Mutating a nanobody against a Chlorobiaceae toxin

The target is a toxin from Chlorobiaceae, or possibly one domain of it: MPKIIIRPLVVEDLAEIWSYIAEDSSNRADSFVDFIDGKFHELAQSPRIGRSRNELLPGLCSFPVGRYIIFYLIIPDGIEVVRVLHASRDIDDQLNPQQ

The starting nanobody, numbered sequentially along its chain: EVQLVESGGGVVQPGGSLRLSCAASGFTFSIYPMSWVRQAPGKGPEWVSSISGSGDSIYYADSVKGRFTISRDNSKNTLYLQMNSLRPEDTALYYCARERPVPPGKITKSSQGTLVTVSS

Predicted complex (target, then binder):
């Protein structure tokens, strides 16, 4: 089974996504979080389907899901999910937490 | 396909111990809070215990505090319930449940359950 490692900030990212969508519908928010989790598994099985984002961080890949982007690293036997961010956010600021 | 498969149920004498396991697959186990729920014959579901995705936050029903211990191993995608000092009133169908990541408390998937019978 491919490995999926989740960085702690990803859980916070998912909570923010859930909260935003839940203003309209909590059922849709629940479904979308599950949909994102399904994409983690798709990426873990085929890690190279994402776009290389070395300009942001060495080895970083991205994969869009709706208006959000999954940022991840390829690791032996899977992926490490780094962040899940809205496409409109300042990605450099979000990937550099010391700021 | 999301699956939760529990094991470890059986018949035990009062004061005995059992350990339930719940193997998870088809989702990223570490982001989902998990819970144990039981249903005694002829009664509605009763929440037993919950644990956060990371394992850092743990909660118990008053009826089981000090006797039951919930834990998880995110490297094995497995949830556990150690049940000690069992009483006849603990007799129930026990099932594990996946909760939504935020806010916790809403069950999104449940196992079929394993029967625990506490009798002499």
């Amino acid at each position: 089974m491919p490995k999926i490692i989740i960085r702690p900030l990803v859980v916070e990212d998912l909570a923010e996504i859930w909260s935003y969508i839940a203003e309209d519908s909590s059922n849709r928010a629940d479904s979308f979080v599950d949909f994102i989790d399904g994409k983690f598994h798709e990426l873990a099985q085929s890690p190279r389907i994402g776009r290389s984002r070395n300009e942001l961080l060495p080895g970083l890949c991205s994969f869009p899901v709706g208006r959000y982007i999954i940022f991840y690293l390829i690791i032996p036997d899977g992926i490490e999910v780094v962040r899940v961010l809205h496409a409109s956010r300042d990605i450099d600021d979000q990937l550099n937490p010391q700021q | 396909e999301v699956q939760l498969v529990e094991s470890g149920g059986g018949v035990v004498q009062p004061g005995g111990s059992l350990r339930l396991s719940c193997a998870a697959s088809g989702f990223t186990f570490s982001i989902y809070p998990m819970s144990w729920v039981r249903q005694a014959p002829g009664k509605g579901p009763e929440w037993v215990s919950s644990i956060s995705g990371s394992g850092d936050s743990i909660y118990y029903a008053d009826s089981v505090k000090g006797r039951f211990t919930i834990s998880r191993d995110n490297s094995k995608n497995t949830l556990y319930l150690q049940m000690n000092s069992l009483r006849p009133e603990d007799t129930a169908l026990y099932y594990c449940a996946r909760e939504r990541p935020v806010p916790p408390g809403k069950i999104t998937k449940s196992s079929q359950g394993t029967l625990v019978t506490v009798s002499s």

All structures here, and all verdicts on whether binding grows, fades or holds, are computed rather than measured.

Design 1. The mutation p.Pro103Tyr replaces a binder proline that rests against target Trp18. Predicted binding is much stronger than for the starting nanobody, and this becomes the running best. Tyr103 reaches both Ala15 and Trp18 of the target, suggesting that its broad ring covers more of that helix. Binder Ile31 gains contact with target Phe40, and binder Arg100 and Pro101 settle against target Asp30, although binder Arg98 loses its salt bridge to target Asp34.

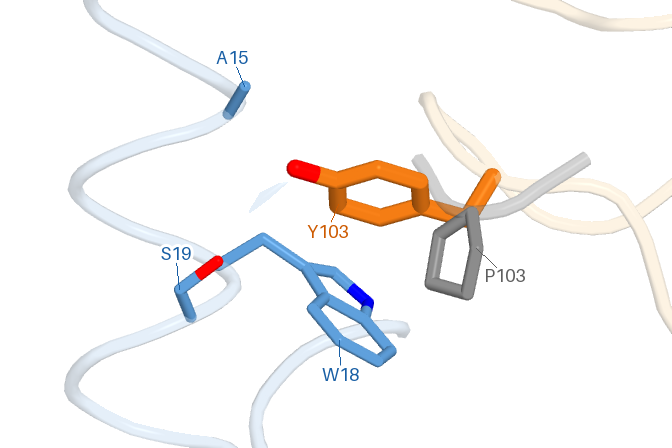
The site of p.Pro103Tyr, with the old side chain gray, the new one orange, and target Ala15, Trp18 and Ser19 blue. These views use one predicted model apiece and draw its polar contacts as dashes; the description keeps to bonds found in a majority of the models.

Design 2. With p.Tyr103Met, a flexible chain replaces the ring lying against target Ala15 and Trp18. The design comes out far behind the running best in the prediction. Met103 keeps only Trp18, and binder Pro101 parts from target Asp30 and Asp34. A slimmer side chain may support the loop less well.

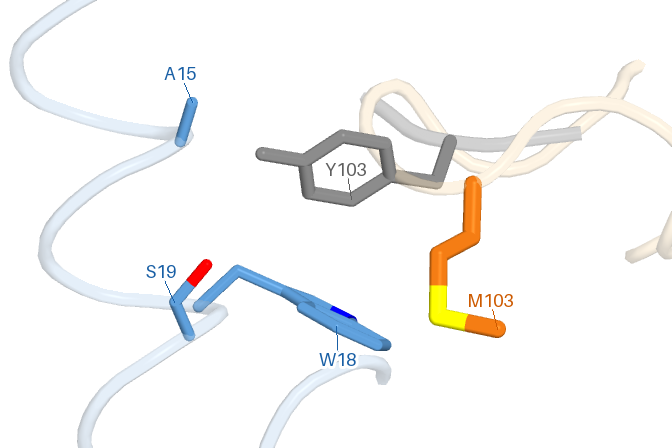
The mutation p.Tyr103Met beside target Ala15, Trp18 and Ser19.

Design 3. The mutation p.Tyr103Asp puts a short acid where tyrosine meets target Ala15 and Trp18. Predicted binding is much weaker. Asp103 finds no lasting partner, and binder Pro101 loses target Asp30, Val33 and Asp34. A carboxylate is costly to remove from water and probably suits this nonpolar patch poorly.

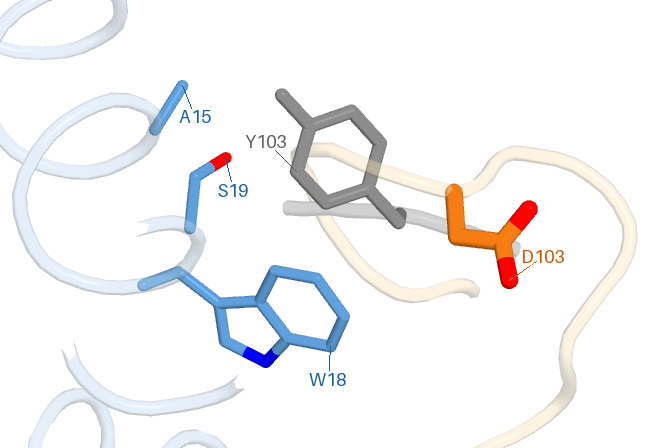
The mutation p.Tyr103Asp with target Ala15, Trp18 and Ser19.

Design 4. In p.Tyr103Leu, a branched hydrocarbon takes the ring's place beside target Ala15 and Trp18. The prediction puts it far behind. Leu103 makes no consistent contact with the target, and binder Pro101 again leaves target Asp30 and Asp34. Being hydrophobic is apparently not enough without suitable reach and shape.

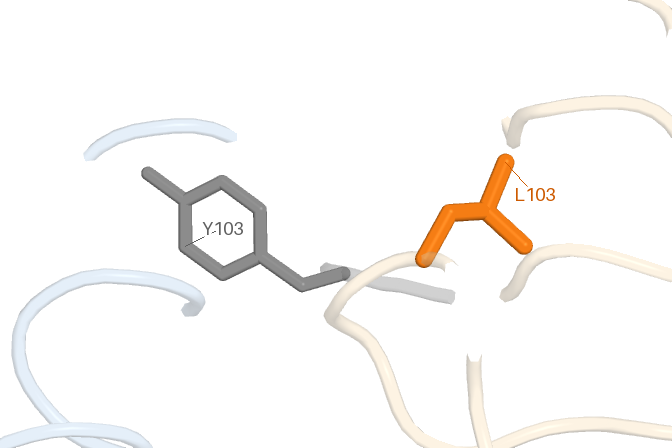
The site of p.Tyr103Leu, with the old binder overlaid on the new pose and no target residue near enough to draw.

Design 5. The mutation p.Ile31Thr changes a binder residue nestled among target Ile6, Leu14 and Phe40. Binding is predicted to be much weaker. The nanobody cannot be placed reliably, so its new contacts are unknown. A smaller, polar side chain plausibly fills this hydrophobic cluster less well.

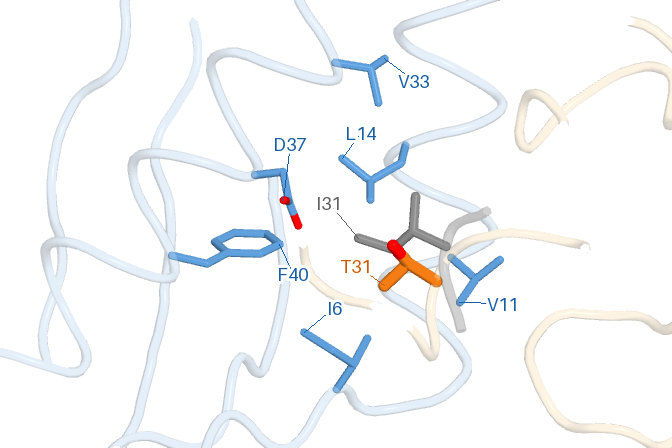
The mutation p.Ile31Thr among target Ile6, Val11, Leu14, Val33, Asp37 and Phe40.

Design 6. With p.Phe27Ile, the binder gives up a ring that only grazes target Asp37 and His41. This design falls far behind in the prediction. Ile27 grazes the same pair, while binder Ile31 gains target Asp37 and binder Arg98 regains its salt bridge to target Asp34. These contacts do not explain the loss.

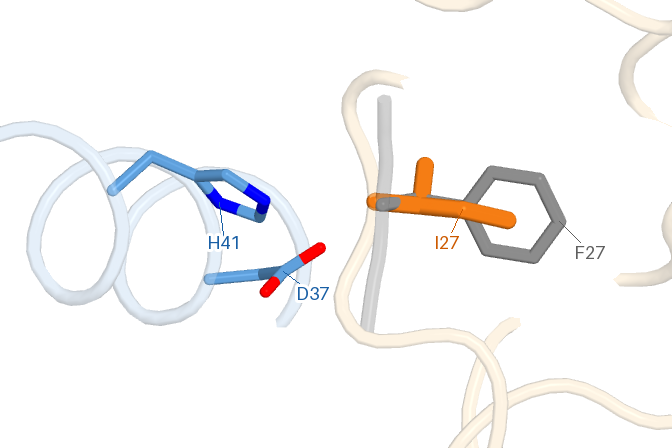
The mutation p.Phe27Ile near target Asp37 and His41.

Design 7. The mutation p.Tyr103Phe removes just the hydroxyl from the side chain covering target Ala15 and Trp18. Predicted binding is weaker. Phe103 holds neither residue steadily, and binder Pro101 loses target Asp30 and Asp34. The hydroxyl may help position the ring, though it shows no hydrogen bond to the target.

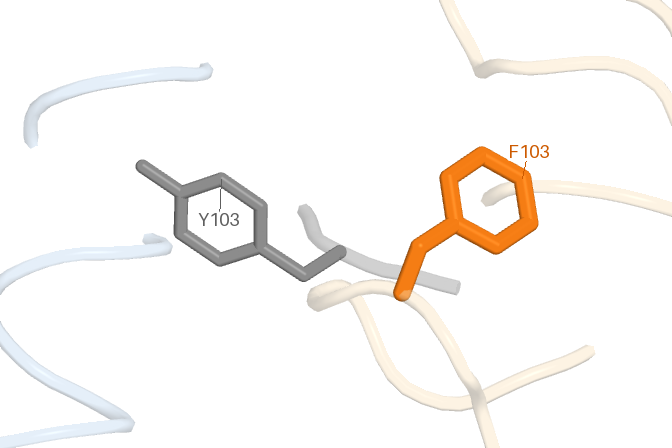
The site of p.Tyr103Phe, with the old binder overlaid on the new pose and no target residue within drawing range.

Design 8. In p.Phe27Pro, proline replaces the binder ring at the fringe of target Asp37 and His41. The design comes out far behind in the prediction, and its placement on the target is uncertain. Since isoleucine also fares badly here, Phe27 may act within the nanobody, shaping the loop that carries Thr28 and Ile31.

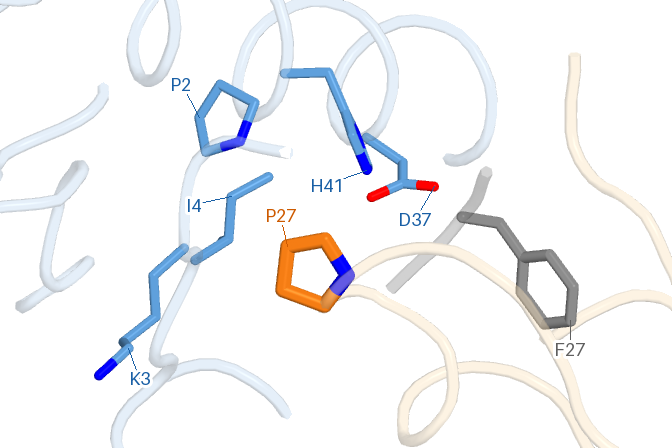
The p.Phe27Pro variant overlaid on the earlier pose, with target Pro2, Lys3, Ile4, Asp37 and His41.

Design 9. The mutation p.Val102Ile adds a carbon to a binder side chain that sits against target Leu14 and Ala15. Predicted binding is stronger, and the running best now carries Ile102 along with Tyr103. Ile102 touches the same residues as valine, while binder Tyr103 gives up target Ala15 and keeps Trp18. Isoleucine probably fills this nonpolar space more snugly while preserving valine's branching near the backbone.

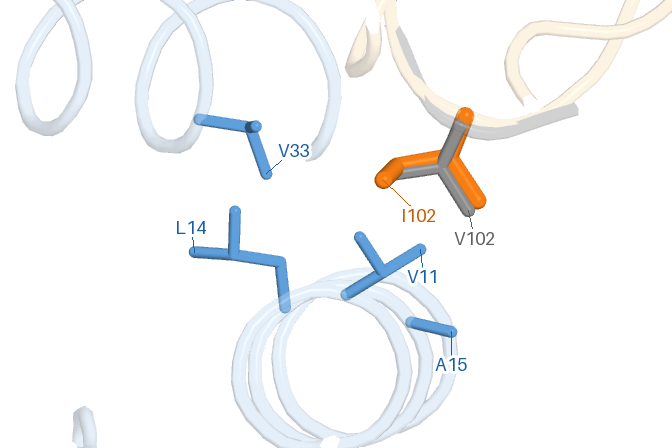
The mutation p.Val102Ile among target Val11, Leu14, Ala15 and Val33.

Design 10. With p.Pro101Glu, an acid replaces the binder proline lying across target Asp30, Val33 and Asp34. Predicted binding is much weaker than for the new running best. No dependable arrangement of the complex emerges. Repulsion from the aspartates and loss of proline's backbone rigidity are both plausible causes.

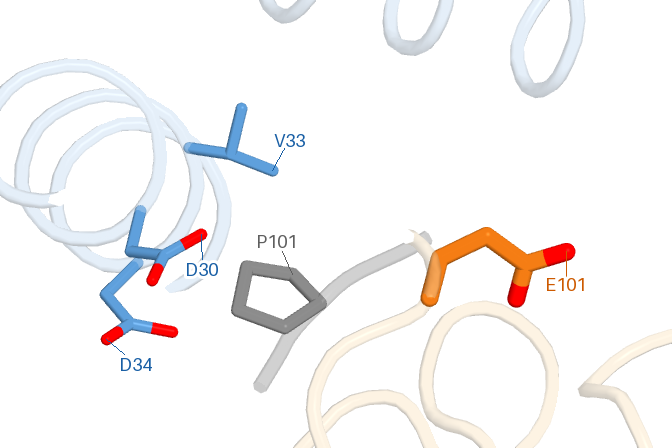
The p.Pro101Glu variant overlaid on the earlier pose, with target Asp30, Val33 and Asp34.

Design 11. The mutation p.Thr28Asn alters a binder residue that touches target Ile6 and forms backbone and side-chain hydrogen bonds with target Asp37. It comes out behind in the prediction. Asn28 keeps these interactions and adds packing against target Ile4 and Asp37, so the contacts leave the result unexplained. Threonine's compact branch may simply fit better.

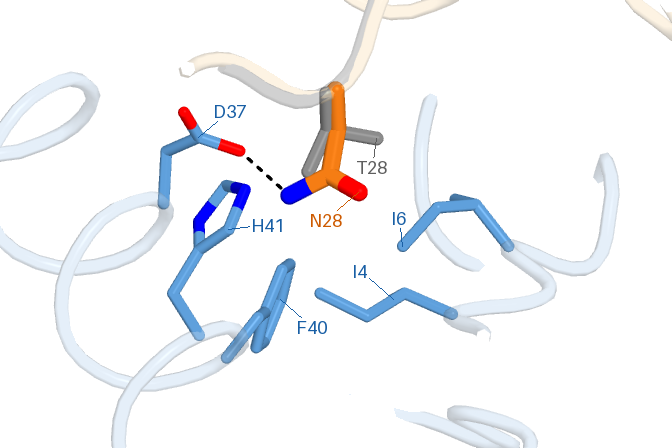
The mutation p.Thr28Asn with target Ile4, Ile6, Asp37, Phe40 and His41.

Design 12. In p.Tyr103Arg, a long, positively charged side chain replaces the ring against target Trp18. Binding is predicted to be weaker. Arg103 retains Trp18 and hydrogen-bonds to target Ser19, while binder Ile31 trades target Phe40 for Asp37. The new bond may not repay the cost of ordering such a flexible chain.

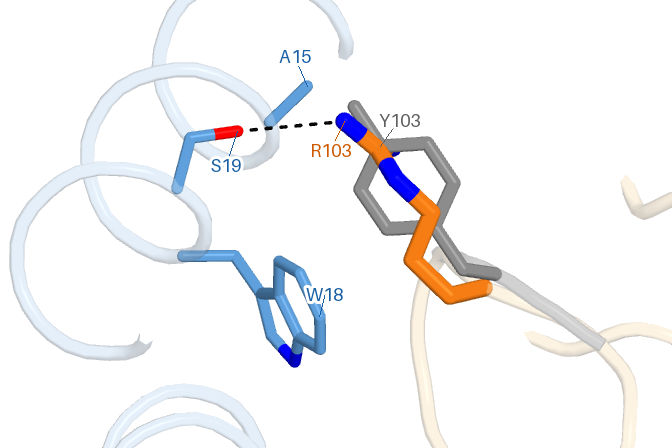
The mutation p.Tyr103Arg beside target Ala15, Trp18 and Ser19.

Design 13. The mutation p.Tyr103Met returns, now next to binder Ile102, replacing the tyrosine on target Trp18. The prediction places it far behind. Met103 still meets Trp18, but binder Pro101 loses target Asp30 and Asp34, and binder Ile31 loses target Phe40. New hydrogen bonding between binder Thr28 and target His41 apparently cannot compensate.

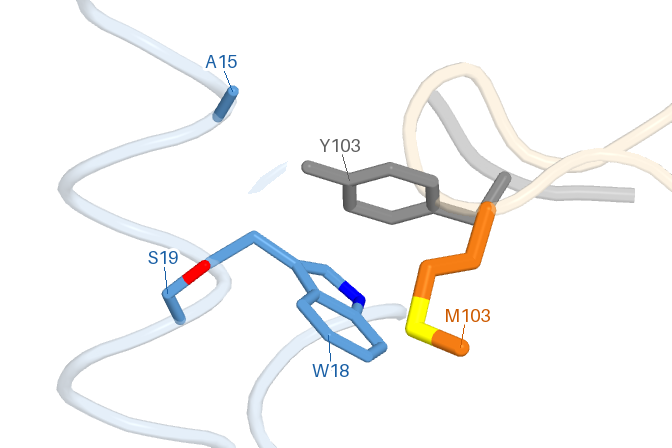
The site of p.Tyr103Met with target Ala15, Trp18 and Ser19.

Design 14. With p.Arg100Thr, a short neutral residue replaces the binder arginine that lies against target Asp30 and forms a salt bridge with it. Predicted binding is weaker. Thr100 still touches Asp30 but cannot pair with its charge, which is the likely cost. Binder Ile31 also exchanges target Phe40 for Asp37.

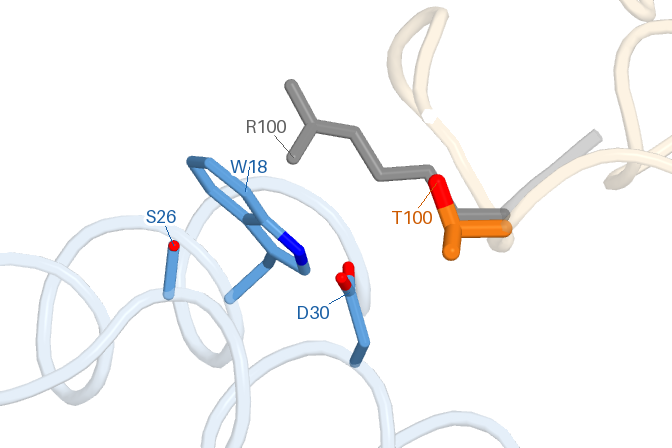
The mutation p.Arg100Thr near target Trp18, Ser26 and Asp30.

Design 15. The mutation p.Gly26Arg adds a large side chain where the binder merely brushes target His41. Predicted binding is essentially unchanged, and the running best keeps glycine. Arg26 makes the same glancing contact, suggesting that this position is too peripheral for the extra bulk and charge to matter.

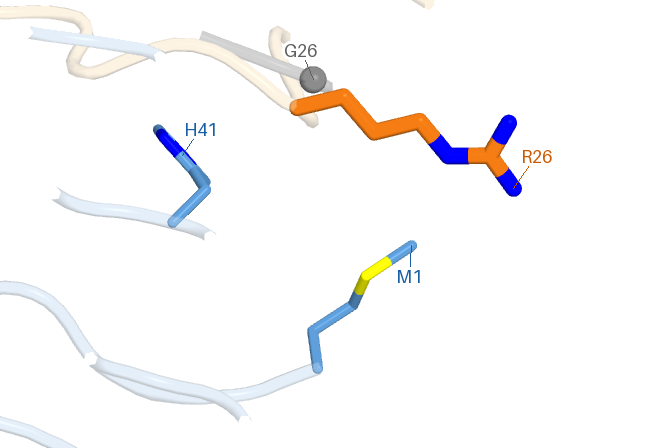
The mutation p.Gly26Arg near target Met1 and His41.

Design 16. In p.Lys106Tyr, a ring replaces a binder lysine in faint contact with target Asn27. The design lands far behind in the prediction, with no trustworthy placement from which to read contacts. Lys106 pairs with target Asp30 in the starting complex, so its charge may still help near this acidic surface, or tyrosine may disturb the loop.

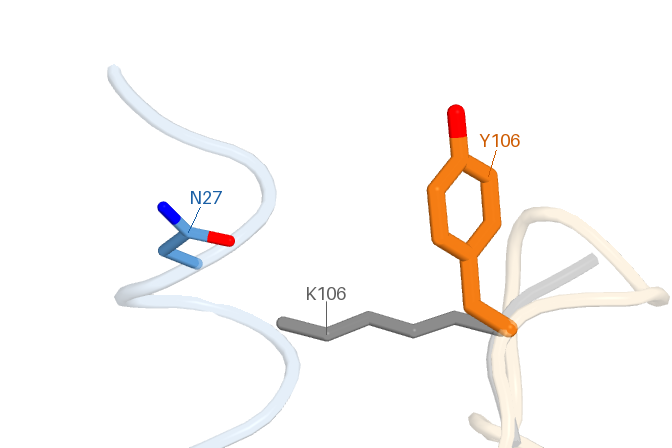
The p.Lys106Tyr variant overlaid on the earlier pose, with target Asn27.

Design 17. The mutation p.Tyr103Trp enlarges the aromatic side chain that meets target Trp18. Predicted binding is weaker. Binder Trp103 keeps that partner, so the contacts offer no explanation. The bulkier ring system may fit less comfortably while reaching nothing new.

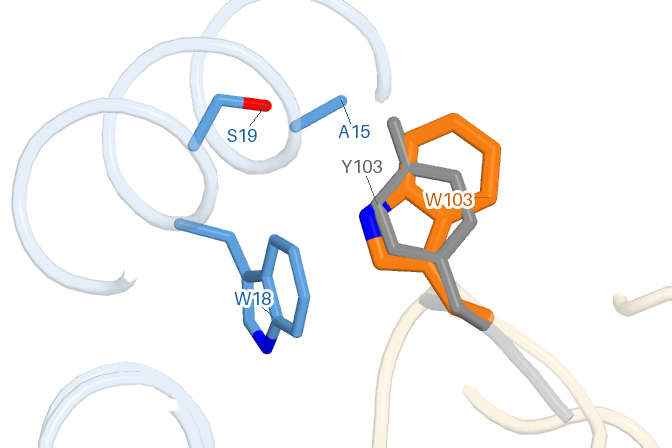
The mutation p.Tyr103Trp beside target Ala15, Trp18 and Ser19.

Design 18. With p.Arg100Pro, proline replaces the binder arginine paired with target Asp30. This design comes out far behind in the prediction. Pro100 touches target Trp18 instead, binder Pro101 loses target Asp30 and Asp34, and binder Ile31 loses target Phe40. Proline probably distorts the loop as well as removing the charge, which would explain why it costs more than threonine.

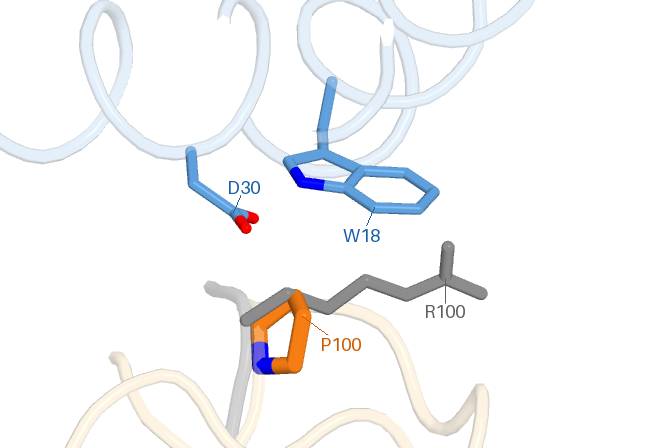
The site of p.Arg100Pro, with the old binder overlaid on the new pose beside target Trp18 and Asp30.

The best overall is design 9, p.Val102Ile+p.Pro103Tyr, whose predicted binding is much stronger than the starting nanobody's and whose interface is modelled with confidence: EVQLVESGGGVVQPGGSLRLSCAASGFTFSIYPMSWVRQAPGKGPEWVSSISGSGDSIYYADSVKGRFTISRDNSKNTLYLQMNSLRPEDTALYYCARERPIYPGKITKSSQGTLVTVSS

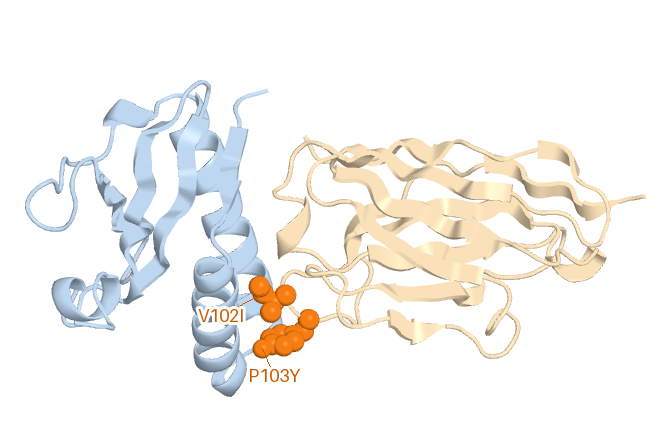
The whole final complex, with the target pale blue, the binder pale orange, and the side chains from p.Val102Ile+p.Pro103Tyr as orange spheres.

Against this toxin, the predictions favor closely fitted side chains on the nonpolar surfaces. Binder position 102 prefers isoleucine to valine against target Leu14 and Ala15, and position 103 prefers tyrosine against target Trp18 to every alternative tried, including the other aromatics. Position 31 favors hydrophobic isoleucine over threonine beside target Leu14 and Phe40.

Along the target's acidic helix, the favored binder has a positive Arg100 paired with target Asp30 and a rigid Pro101 across target Asp30, Val33 and Asp34. Binder Thr28 hydrogen-bonds to target Asp37, and binder Tyr32, which is never varied, to target Asp34 and Asp37.

The predictions argue against acids at binder positions 101 and 103, against proline at 100, and for keeping binder Phe27 and Lys106 despite their slight contact with the target. They also caution against choosing a design for one attractive interaction: every variant that restores the salt bridge from binder Arg98 to target Asp34 still comes out behind the running best.